# Side-chain recognition between a minibinder and a RelE/ParE family toxin

The surface covered by the binder combined an exposed strand edge with a largely nonpolar patch, flanked by helices bearing charged side chains. It belonged to a RelE/ParE family toxin from a type II toxin-antitoxin system of Gammaproteobacteria.

Target sequence: MQTTKKKKMLTFIETPVFSKSWAAIANDDELSKLQEELMAMPEAGDVIQGTGGVRKLRFGSGNKGKQGGSRVIYFNKLCDGKIYLLLAYPKSVMDDLTSDQKKKLADLAKEL

Starting minibinder, 90 residues: EKKEEWKYIKPSKKGNKLFLSLFEILYPEKLKNLSYKEKLEEFLKLLGGESISENNYYVPADGIEIRVFRDENGKIESMDFAFRERVIPQ

The predicted pose of the binder on its target:
């Protein structure tokens, strides 16, 4: 029983783009695994420089390892206990973000 | 298996254009040379929605609720996106 430890509430917020893109590459069980990983390590993955804290996490889905799996772009707003799941894609779609793409993420993160 | 505690949160008024930026990141070639309003139409097609009314348009998508606002000629003026939210105890 873990009743004496006050659990932090962690809120996962999906953008419509994440919801649609995740459904194309993964399922609900894999979403639960992603949520569990982020609950255990809320700052997993790497900060994307120039974005004000948006992170890229390499996530293995299905039968694939992390290198052959998906990328999840997310923003951890620590002061509010919120994790914004912004978009997901397979490695084959994109490896590195361009400066323009990073600018778009930075502008979005300012509004979260 | 579905999460029963999903809730929808309306984004800020500034968020609509910025959410299209996420769509542009995933589909740069499809959206290249399209206007803002044309990009909204492409995003609506991706979501697979249907019209509910001439002035409001809900897109029934898995876990996504979207309102579409159209001008007097039926062209998209703007969209409001709803987020899905789940609260999980750590």
């Amino acid at each position: 029983m873990q009743t004496t430890k006050k659990k932090k509430m962690l809120t996962f917020i999906e953008t419509p783009v994440f919801s649609k893109s995740w459904a194309a590459i993964a399922n609900d069980d894999e979403l639960s695994k992603l949520q569990e990983e982020l609950m255990a390590m809320p700052e997993a993955g790497d900060v994307i420089q120039g974005t004000g804290g948006v992170r890229k996490l390499r996530f293995g889905s299905g039968n694939k390892g992390k290198q052959g799996g998906s990328r999840v772009i997310y923003f951890n707003k620590l002061c509010d206990g919120k994790i914004y799941l912004l978009l997901a894609y397979p490695k084959s779609v994109m490896d590195d973000l361009t400066s323009d793409q990073k600018k778009k993420l930075a502008d979005l993160a300012k509004e979260l | 298996e579905k999460k029963e505690e999903w809730k929808y949160i309306k984004p800020s008024k500034k968020g609509n254009k910025l959410f299209l930026s996420l769509f542009e990141i995933l589909y740069p070639e499809k959206l290249k040379n399209l206007s803002y309003k044309e990009k909204l139409e492409e995003f609506l097609k991706l979501l697979g929605g249907e019209s509910i009314s001439e002035n409001n348009y809900y897109v029934p998508a898995d876990g996504i609720e979207i309102r579409v606002f159209r001008d007097e000629n039926g062209k998209i003026e703007s969209m409001d996106f709803a987020f899905r939210e789940r609260v999980i105890p750590q």

Nothing was measured in the laboratory; all structures and effects on binding were computed. Each design was made from the running best and compared with it, beginning with the sequence above.

## Design 1: E1Y/L22A

Binder Glu1 had no steady partner, whereas Leu22, in helix 1, nestled among target Thr15, Val17, Leu86, Leu87 and Leu108. The binder was changed by E1Y/L22A, and what followed for predicted binding was impairment.

Ala22 reached only target Val17, and Tyr1 grazed target Glu36. Lost nonpolar packing at position 22 was the likelier cause, although the substitutions were not separated.

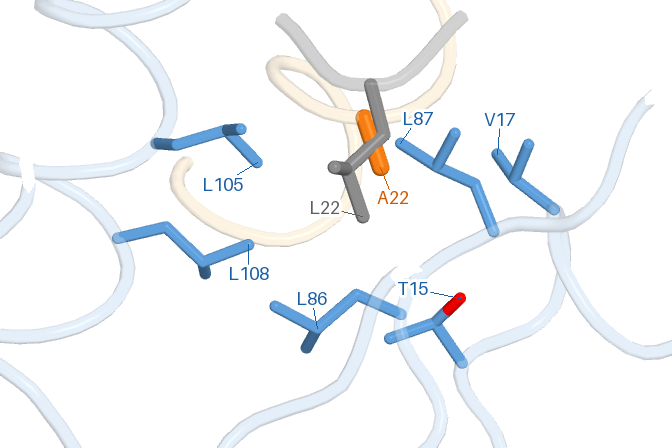
L22A among target Thr15, Val17, Leu86, Leu87 and Leu108, with the old side chain gray, the new one orange and target residues blue. Each close-up shows one of several predicted models, with close polar atoms joined by dashes; the text goes by what most predictions agree on, which may be fewer bonds.

## Design 2: L22Y/R86H

Binder Leu22 occupied the same nonpolar patch, while the backbone of Arg86, in strand 6, paired with that of target Phe12. The computed outcome of L22Y/R86H was a severe destabilization of the complex.

The binder could not be placed reliably, leaving its new contacts unknown. Tyrosine may have been too bulky and polar for the leucine site, but His86 could also have contributed.

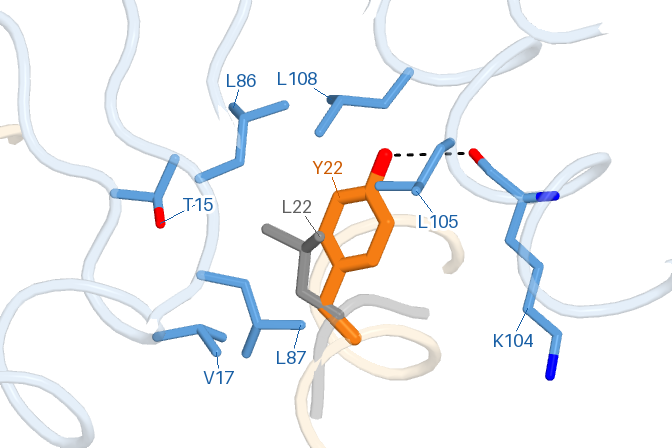
L22Y with target Thr15, Val17, Leu86, Leu87 and Leu108.

## Design 3: E85I

Binder Glu85, in strand 6, lay against target Thr11 and Ile13. E85I strengthened predicted binding, and the design became the running best.

Ile85 rested on target Ile13 alone. A nonpolar, β-branched residue probably suited both that neighbor and the strand conformation better than glutamate, whose charge is costly to shield from water.

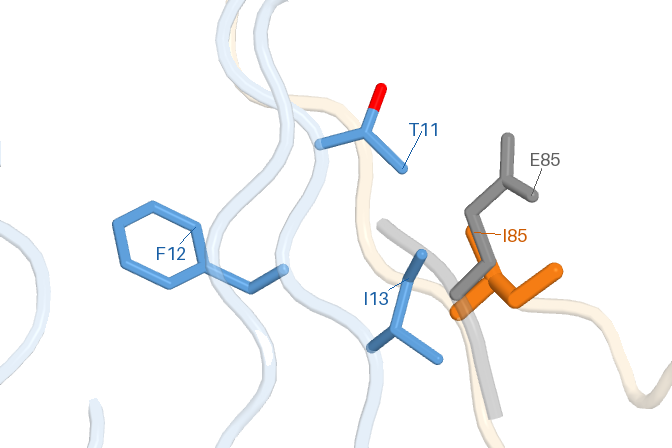
E85I beside target Thr11, Phe12 and Ile13.

## Design 4: D62T/V87T

In the running best, binder loop residue Asp62 formed a salt bridge with target Lys20, and Val87 in strand 6 touched target Met9 and Thr11. Relative to that design, D62T/V87T seemed to favor complex formation in the model, and both substitutions were carried forward.

Thr62 lay against target Ser19 and Lys20 without the salt bridge. Thr87 kept its contact with target Met9 and hydrogen-bonded to Thr11, offering a hydroxyl on a valine-like frame. Either substitution could have supplied the gain.

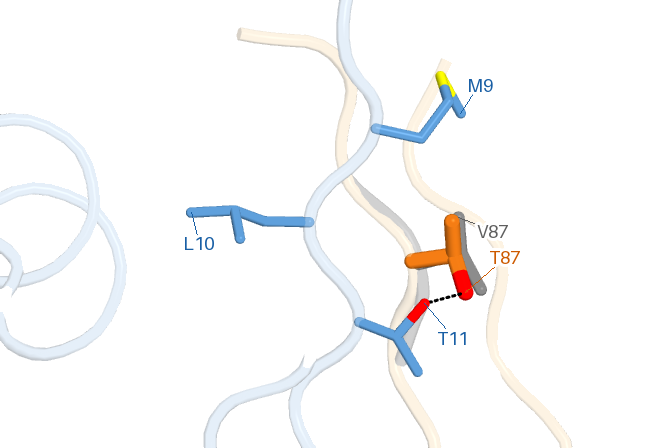
V87T beside target Met9, Leu10 and Thr11.

## Design 5: L26N

Leu26, in binder helix 1, leaned on target Leu87 and Tyr89. As a result of L26N, predicted affinity decreased.

Asn26 exchanged those contacts for a hydrogen bond to target Ser21, and binder Phe43 parted from target Val17. The new polar bond apparently did not repay the lost hydrophobic packing.

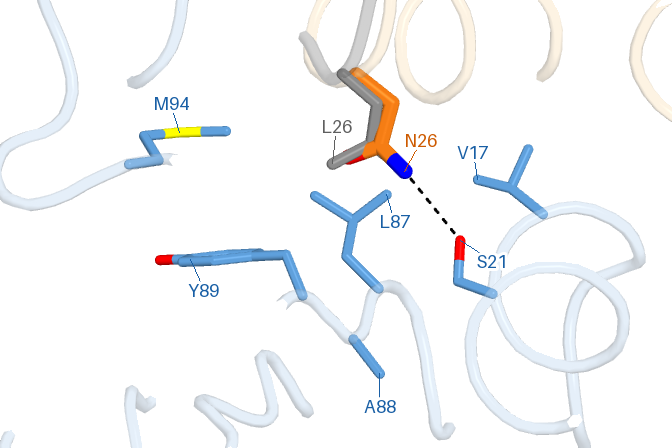
L26N among target Val17, Ser21, Leu87 and Tyr89.

## Design 6: K14G/L22P

In binder helix 1, Lys14 formed a salt bridge with target Glu111, and Leu22 filled its nonpolar site. The binder was changed by K14G/L22P, and the modelled consequence was impaired binding.

Gly14 scarcely reached target Glu111. Pro22 retained target Val17, Leu87 and Leu108 but lost Thr15 and Leu86, and the salt bridge from binder Glu24 to target Lys104 disappeared. Glycine and proline both tend to destabilize helices, so either may have compounded the loss of contacts.

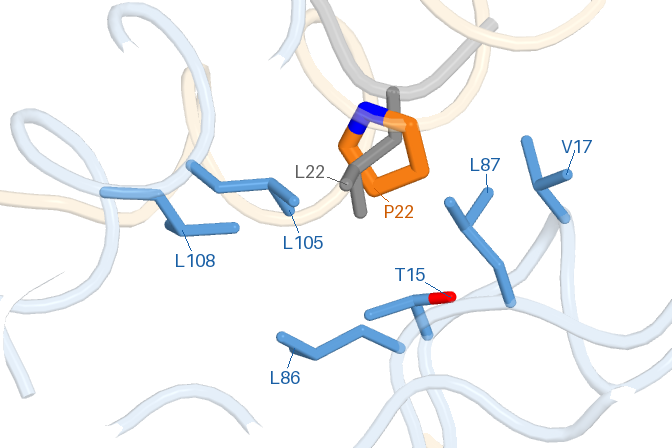
L22P among target Thr15, Val17, Leu86, Leu87 and Leu108.

## Design 7: L46Y/A82S

Leu46, in binder helix 3, made a backbone hydrogen bond to target Lys20, while loop residue Ala82 brushed target Glu14 and Pro16. The predicted outcome of L46Y/A82S was a more stable complex, and this design became the running best.

Tyr46 kept the hydrogen bond and also packed against target Lys20; Ser82 had no lasting contact. An aromatic ring along the lysine's aliphatic stem plausibly helped, although the substitutions came together and other contacts shifted, including a new hydrogen bond from binder Arg86 to target Gln35.

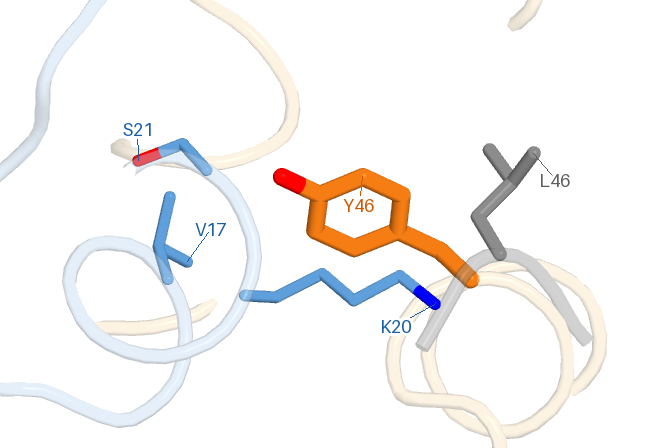
L46Y beside target Val17, Lys20 and Ser21.

## Design 8: P89S

Binder Pro89, at the end of strand 6, rested on target Met9. P89S left predicted binding essentially unchanged and was not retained.

Ser89 still met target Met9, suggesting that this contact did not require the proline ring.

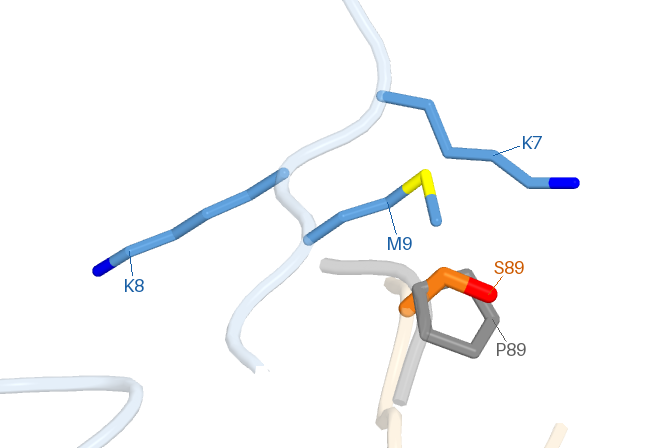
P89S beside target Lys7, Lys8 and Met9.

## Design 9: S21E/L47D

Binder Ser21 in helix 1 touched target Lys104, and Leu47 in helix 3 touched target Pro16. Relative to the running best, S21E/L47D seemed in the model to disfavor complex formation strongly.

Glu21 stayed against target Lys104 without forming a salt bridge. Asp47 left target Pro16 and made a backbone hydrogen bond to Lys20. A carboxylate in a nonpolar setting may have been costly, but Glu21 could have shared the blame, since binder Leu18 and Glu24 nearby also lost packing.

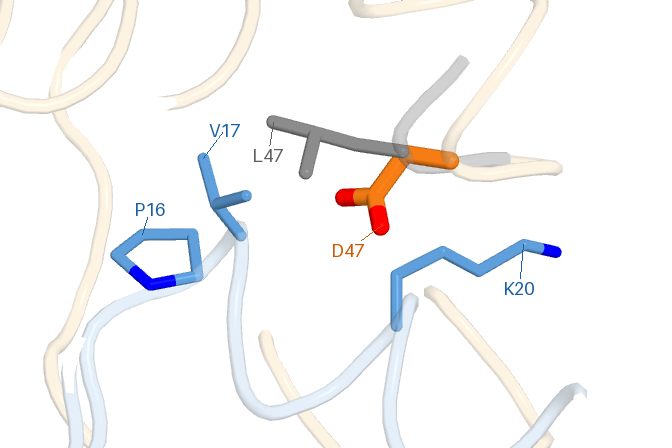
L47D beside target Pro16, Val17 and Lys20.

## Design 10: L18Y

Leu18, in binder helix 1, lay across target Asp107, Leu108 and Glu111. With L18Y, predicted affinity held, and the running best stayed as it was.

Tyr18 touched the same residues. This partly charged stretch of target helix appeared to accommodate a ring without rewarding it.

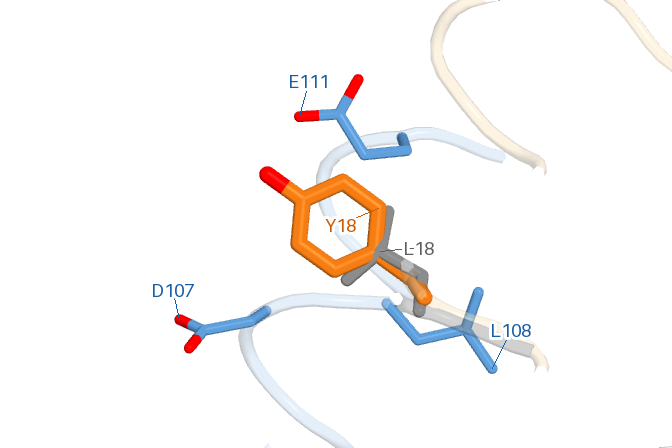
L18Y against target Asp107, Leu108 and Glu111.

## Design 11: T87L/I88Y

Binder Thr87 touched target Met9 and hydrogen-bonded to Thr11. Its neighbor Ile88 paired with the backbone of target Leu10 and packed against Phe12, Gln35 and Met39. The binder was changed by T87L/I88Y, with no net effect on computed binding, and neither substitution was kept.

Leu87 lost the bond to target Thr11, while Tyr88 preserved the isoleucine's contacts and added a hydrogen bond to target Gln35. These changes may have cancelled, or each may have mattered little.

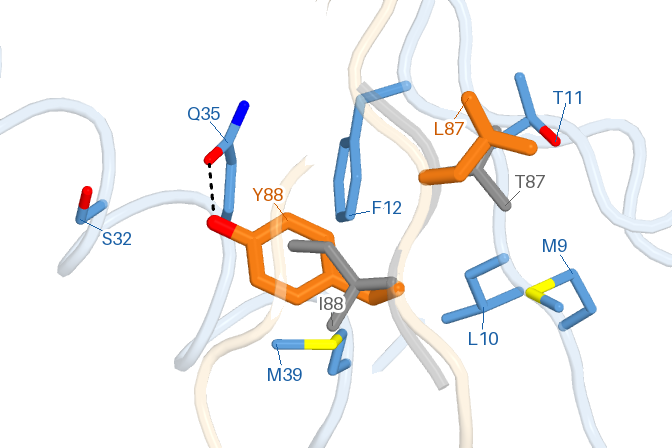
T87L/I88Y with target Met9, Leu10, Thr11, Phe12, Gln35 and Met39.

## Design 12: R84K/I88V

In binder strand 6, Arg84 held target Glu14 through backbone pairing, packing and a salt bridge, and Ile88 lay against target Phe12, Gln35 and Met39. The predicted outcome of R84K/I88V was a complex of about the same stability, so the running best stood.

Lys84 reproduced the arginine's interactions. Val88 lost target Phe12 and Gln35 but retained Met39 and the backbone bond to Leu10. Strand pairing probably mattered more here than side-chain size.

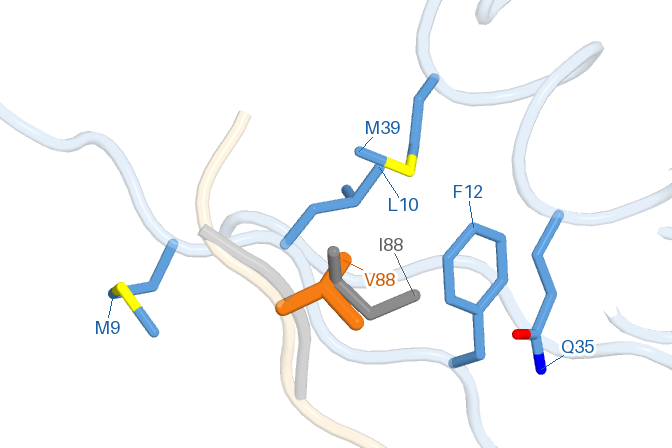
I88V with target Leu10, Phe12, Gln35 and Met39.

## Design 13: R86K

Besides pairing with the backbone of target Phe12, binder Arg86 hydrogen-bonded to target Ser32 and Gln35. R86K left modelled binding about the same and was set aside.

Lys86 maintained the backbone pairing and rested against target Gln35 without those other hydrogen bonds. They presumably added little, as is common where water competes for polar groups.

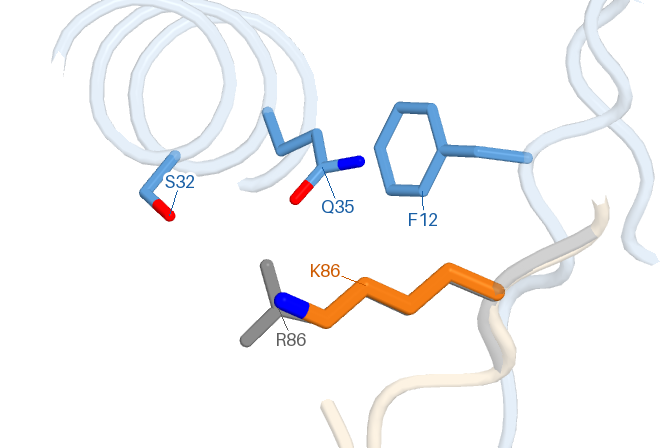
R86K beside target Phe12, Ser32 and Gln35.

## Design 14: Y46W/Q90E

Binder Tyr46 engaged target Lys20, and the terminal Gln90 engaged target Lys8, each through packing and a backbone hydrogen bond. Relative to the running best, Y46W/Q90E seemed to leave predicted complex formation unaffected, and it was not adopted.

Both backbone bonds survived. Trp46 also reached target Val17, while Glu90 traded packing on target Lys8 for a salt bridge with Lys7. An ion pair at a chain end may have been too exposed to contribute much.

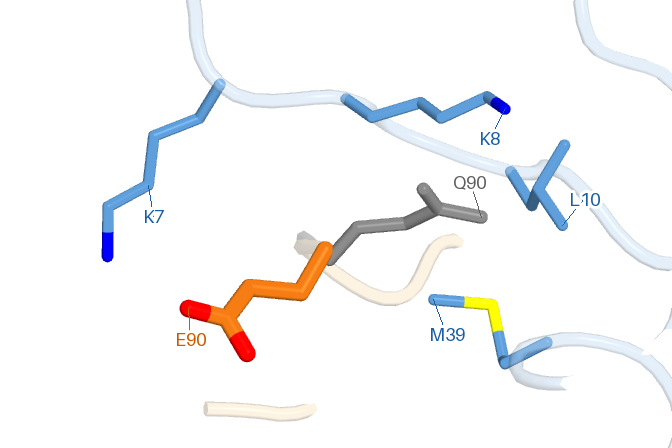
Q90E with target Lys7, Lys8, Leu10 and Met39.

## Design 15: L18H

Binder Leu18 still spanned target Asp107, Leu108 and Glu111. After L18H, computed affinity held steady, and leucine was retained.

His18 kept the same partners, as tyrosine had, supporting the inference that this site accepted sizeable side chains of varied polarity.

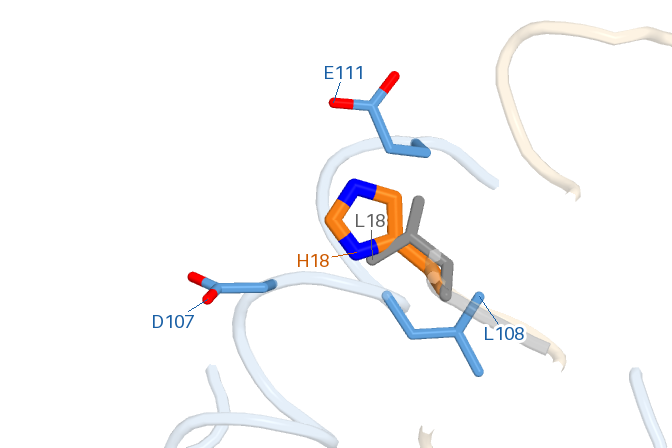
L18H against target Asp107, Leu108 and Glu111.

## Design 16: Y46F/I88L

Binder Tyr46 lay along target Lys20, and Ile88 against target Phe12, Gln35 and Met39. The binder was changed by Y46F/I88L. No net effect on predicted binding followed, and the running best remained.

Phe46 preserved the interactions with target Lys20 and added Val17, while Leu88 matched the isoleucine's contacts. The tyrosine hydroxyl and the exact branching at position 88 both appeared dispensable.

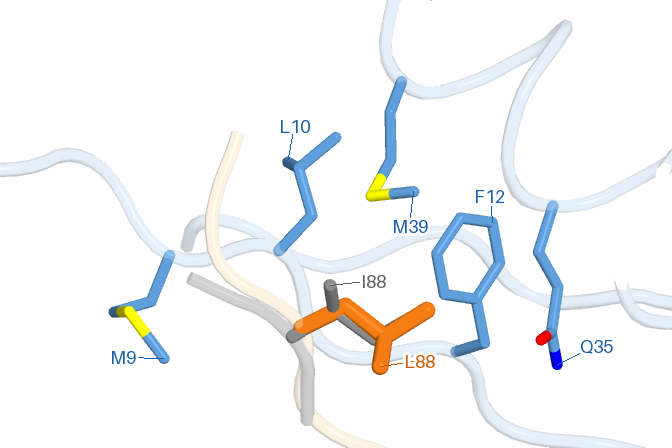
I88L with target Leu10, Phe12, Gln35 and Met39.

## Design 17: K10F

Binder Lys10, in a loop preceding helix 1, made no persistent contact with the target. As a result of K10F, predicted affinity increased, and the substitution was kept.

Phe10 only skimmed target Glu111 and Leu112. Elsewhere, binder Tyr46 and Gln90 gained packing on target Val17 and Leu10, respectively, while binder Leu18 lost target Asp107. These small shifts did not clearly explain the gain.

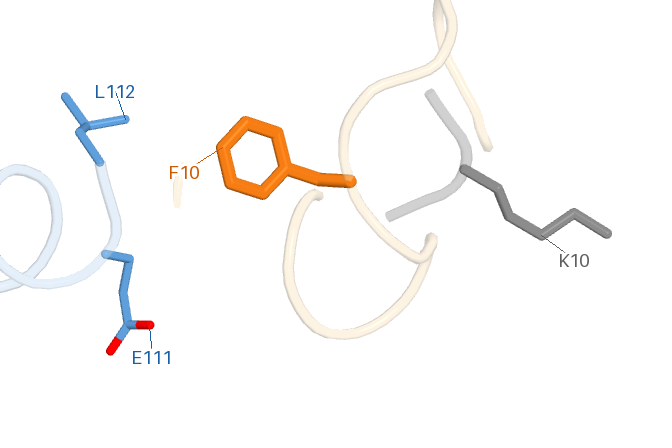
K10F near target Glu111 and Leu112, with the old binder superimposed on the new pose.

## The combined substitutions: K10F/L46Y/D62T/A82S/E85I/V87T

Design 17 was the best overall. Its predicted binding ranked far above that of the start, and its interface was modelled with confidence.

Its sequence: EKKEEWKYIFPSKKGNKLFLSLFEILYPEKLKNLSYKEKLEEFLKYLGGESISENNYYVPATGIEIRVFRDENGKIESMDFSFRIRTIPQ

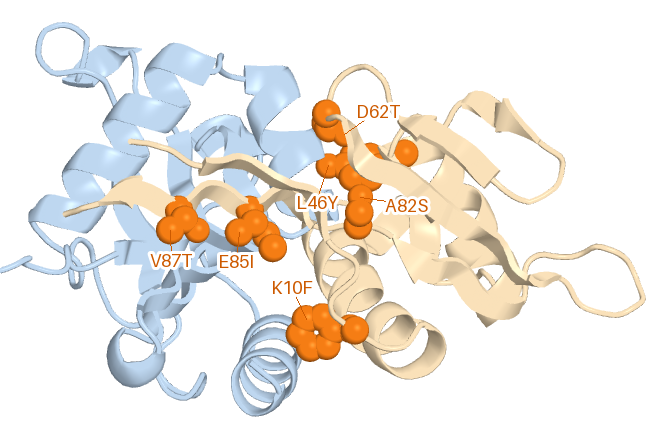
The whole final complex, with the target pale blue, the binder pale orange and side chains that differ from the start as orange spheres.

## What the target wanted from a binder

The predictions favored nonpolar side chains on binder helix 1, facing the patch around target Val17, Leu87, Tyr89 and Leu108. Leucine was preferred at binder positions 22 and 26, although position 22 was only ever changed alongside another. Binder Phe19 and Ile25 extended this face, and Phe43, Phe81 and Phe83 covered the region around target Pro16, but none was varied. In helix 3, the favored designs had leucine at 47 and an aromatic residue at 46 beside target Lys20, with tyrosine, phenylalanine and tryptophan faring alike.

They also paired binder strand 6 and the chain end with the target's strand edge, through the backbones of positions 84, 86, 88 and 90. Isoleucine at 85, against target Ile13, was the clearest side-chain preference. Arginine or lysine served at 84 and 86, and several hydrophobic residues at 88, while positions 18 and 89 tolerated the replacements tried. Threonines at 62 and 87 were favored as a pair, and phenylalanine at 10 for reasons that remained unclear.

The predictions disfavored designs with alanine, proline or tyrosine at binder position 22, asparagine at 26, or acidic residues at 21 and 47 together. An added hydrogen bond or salt bridge was no reliable route to higher predicted affinity, least of all when it came at the expense of nonpolar packing.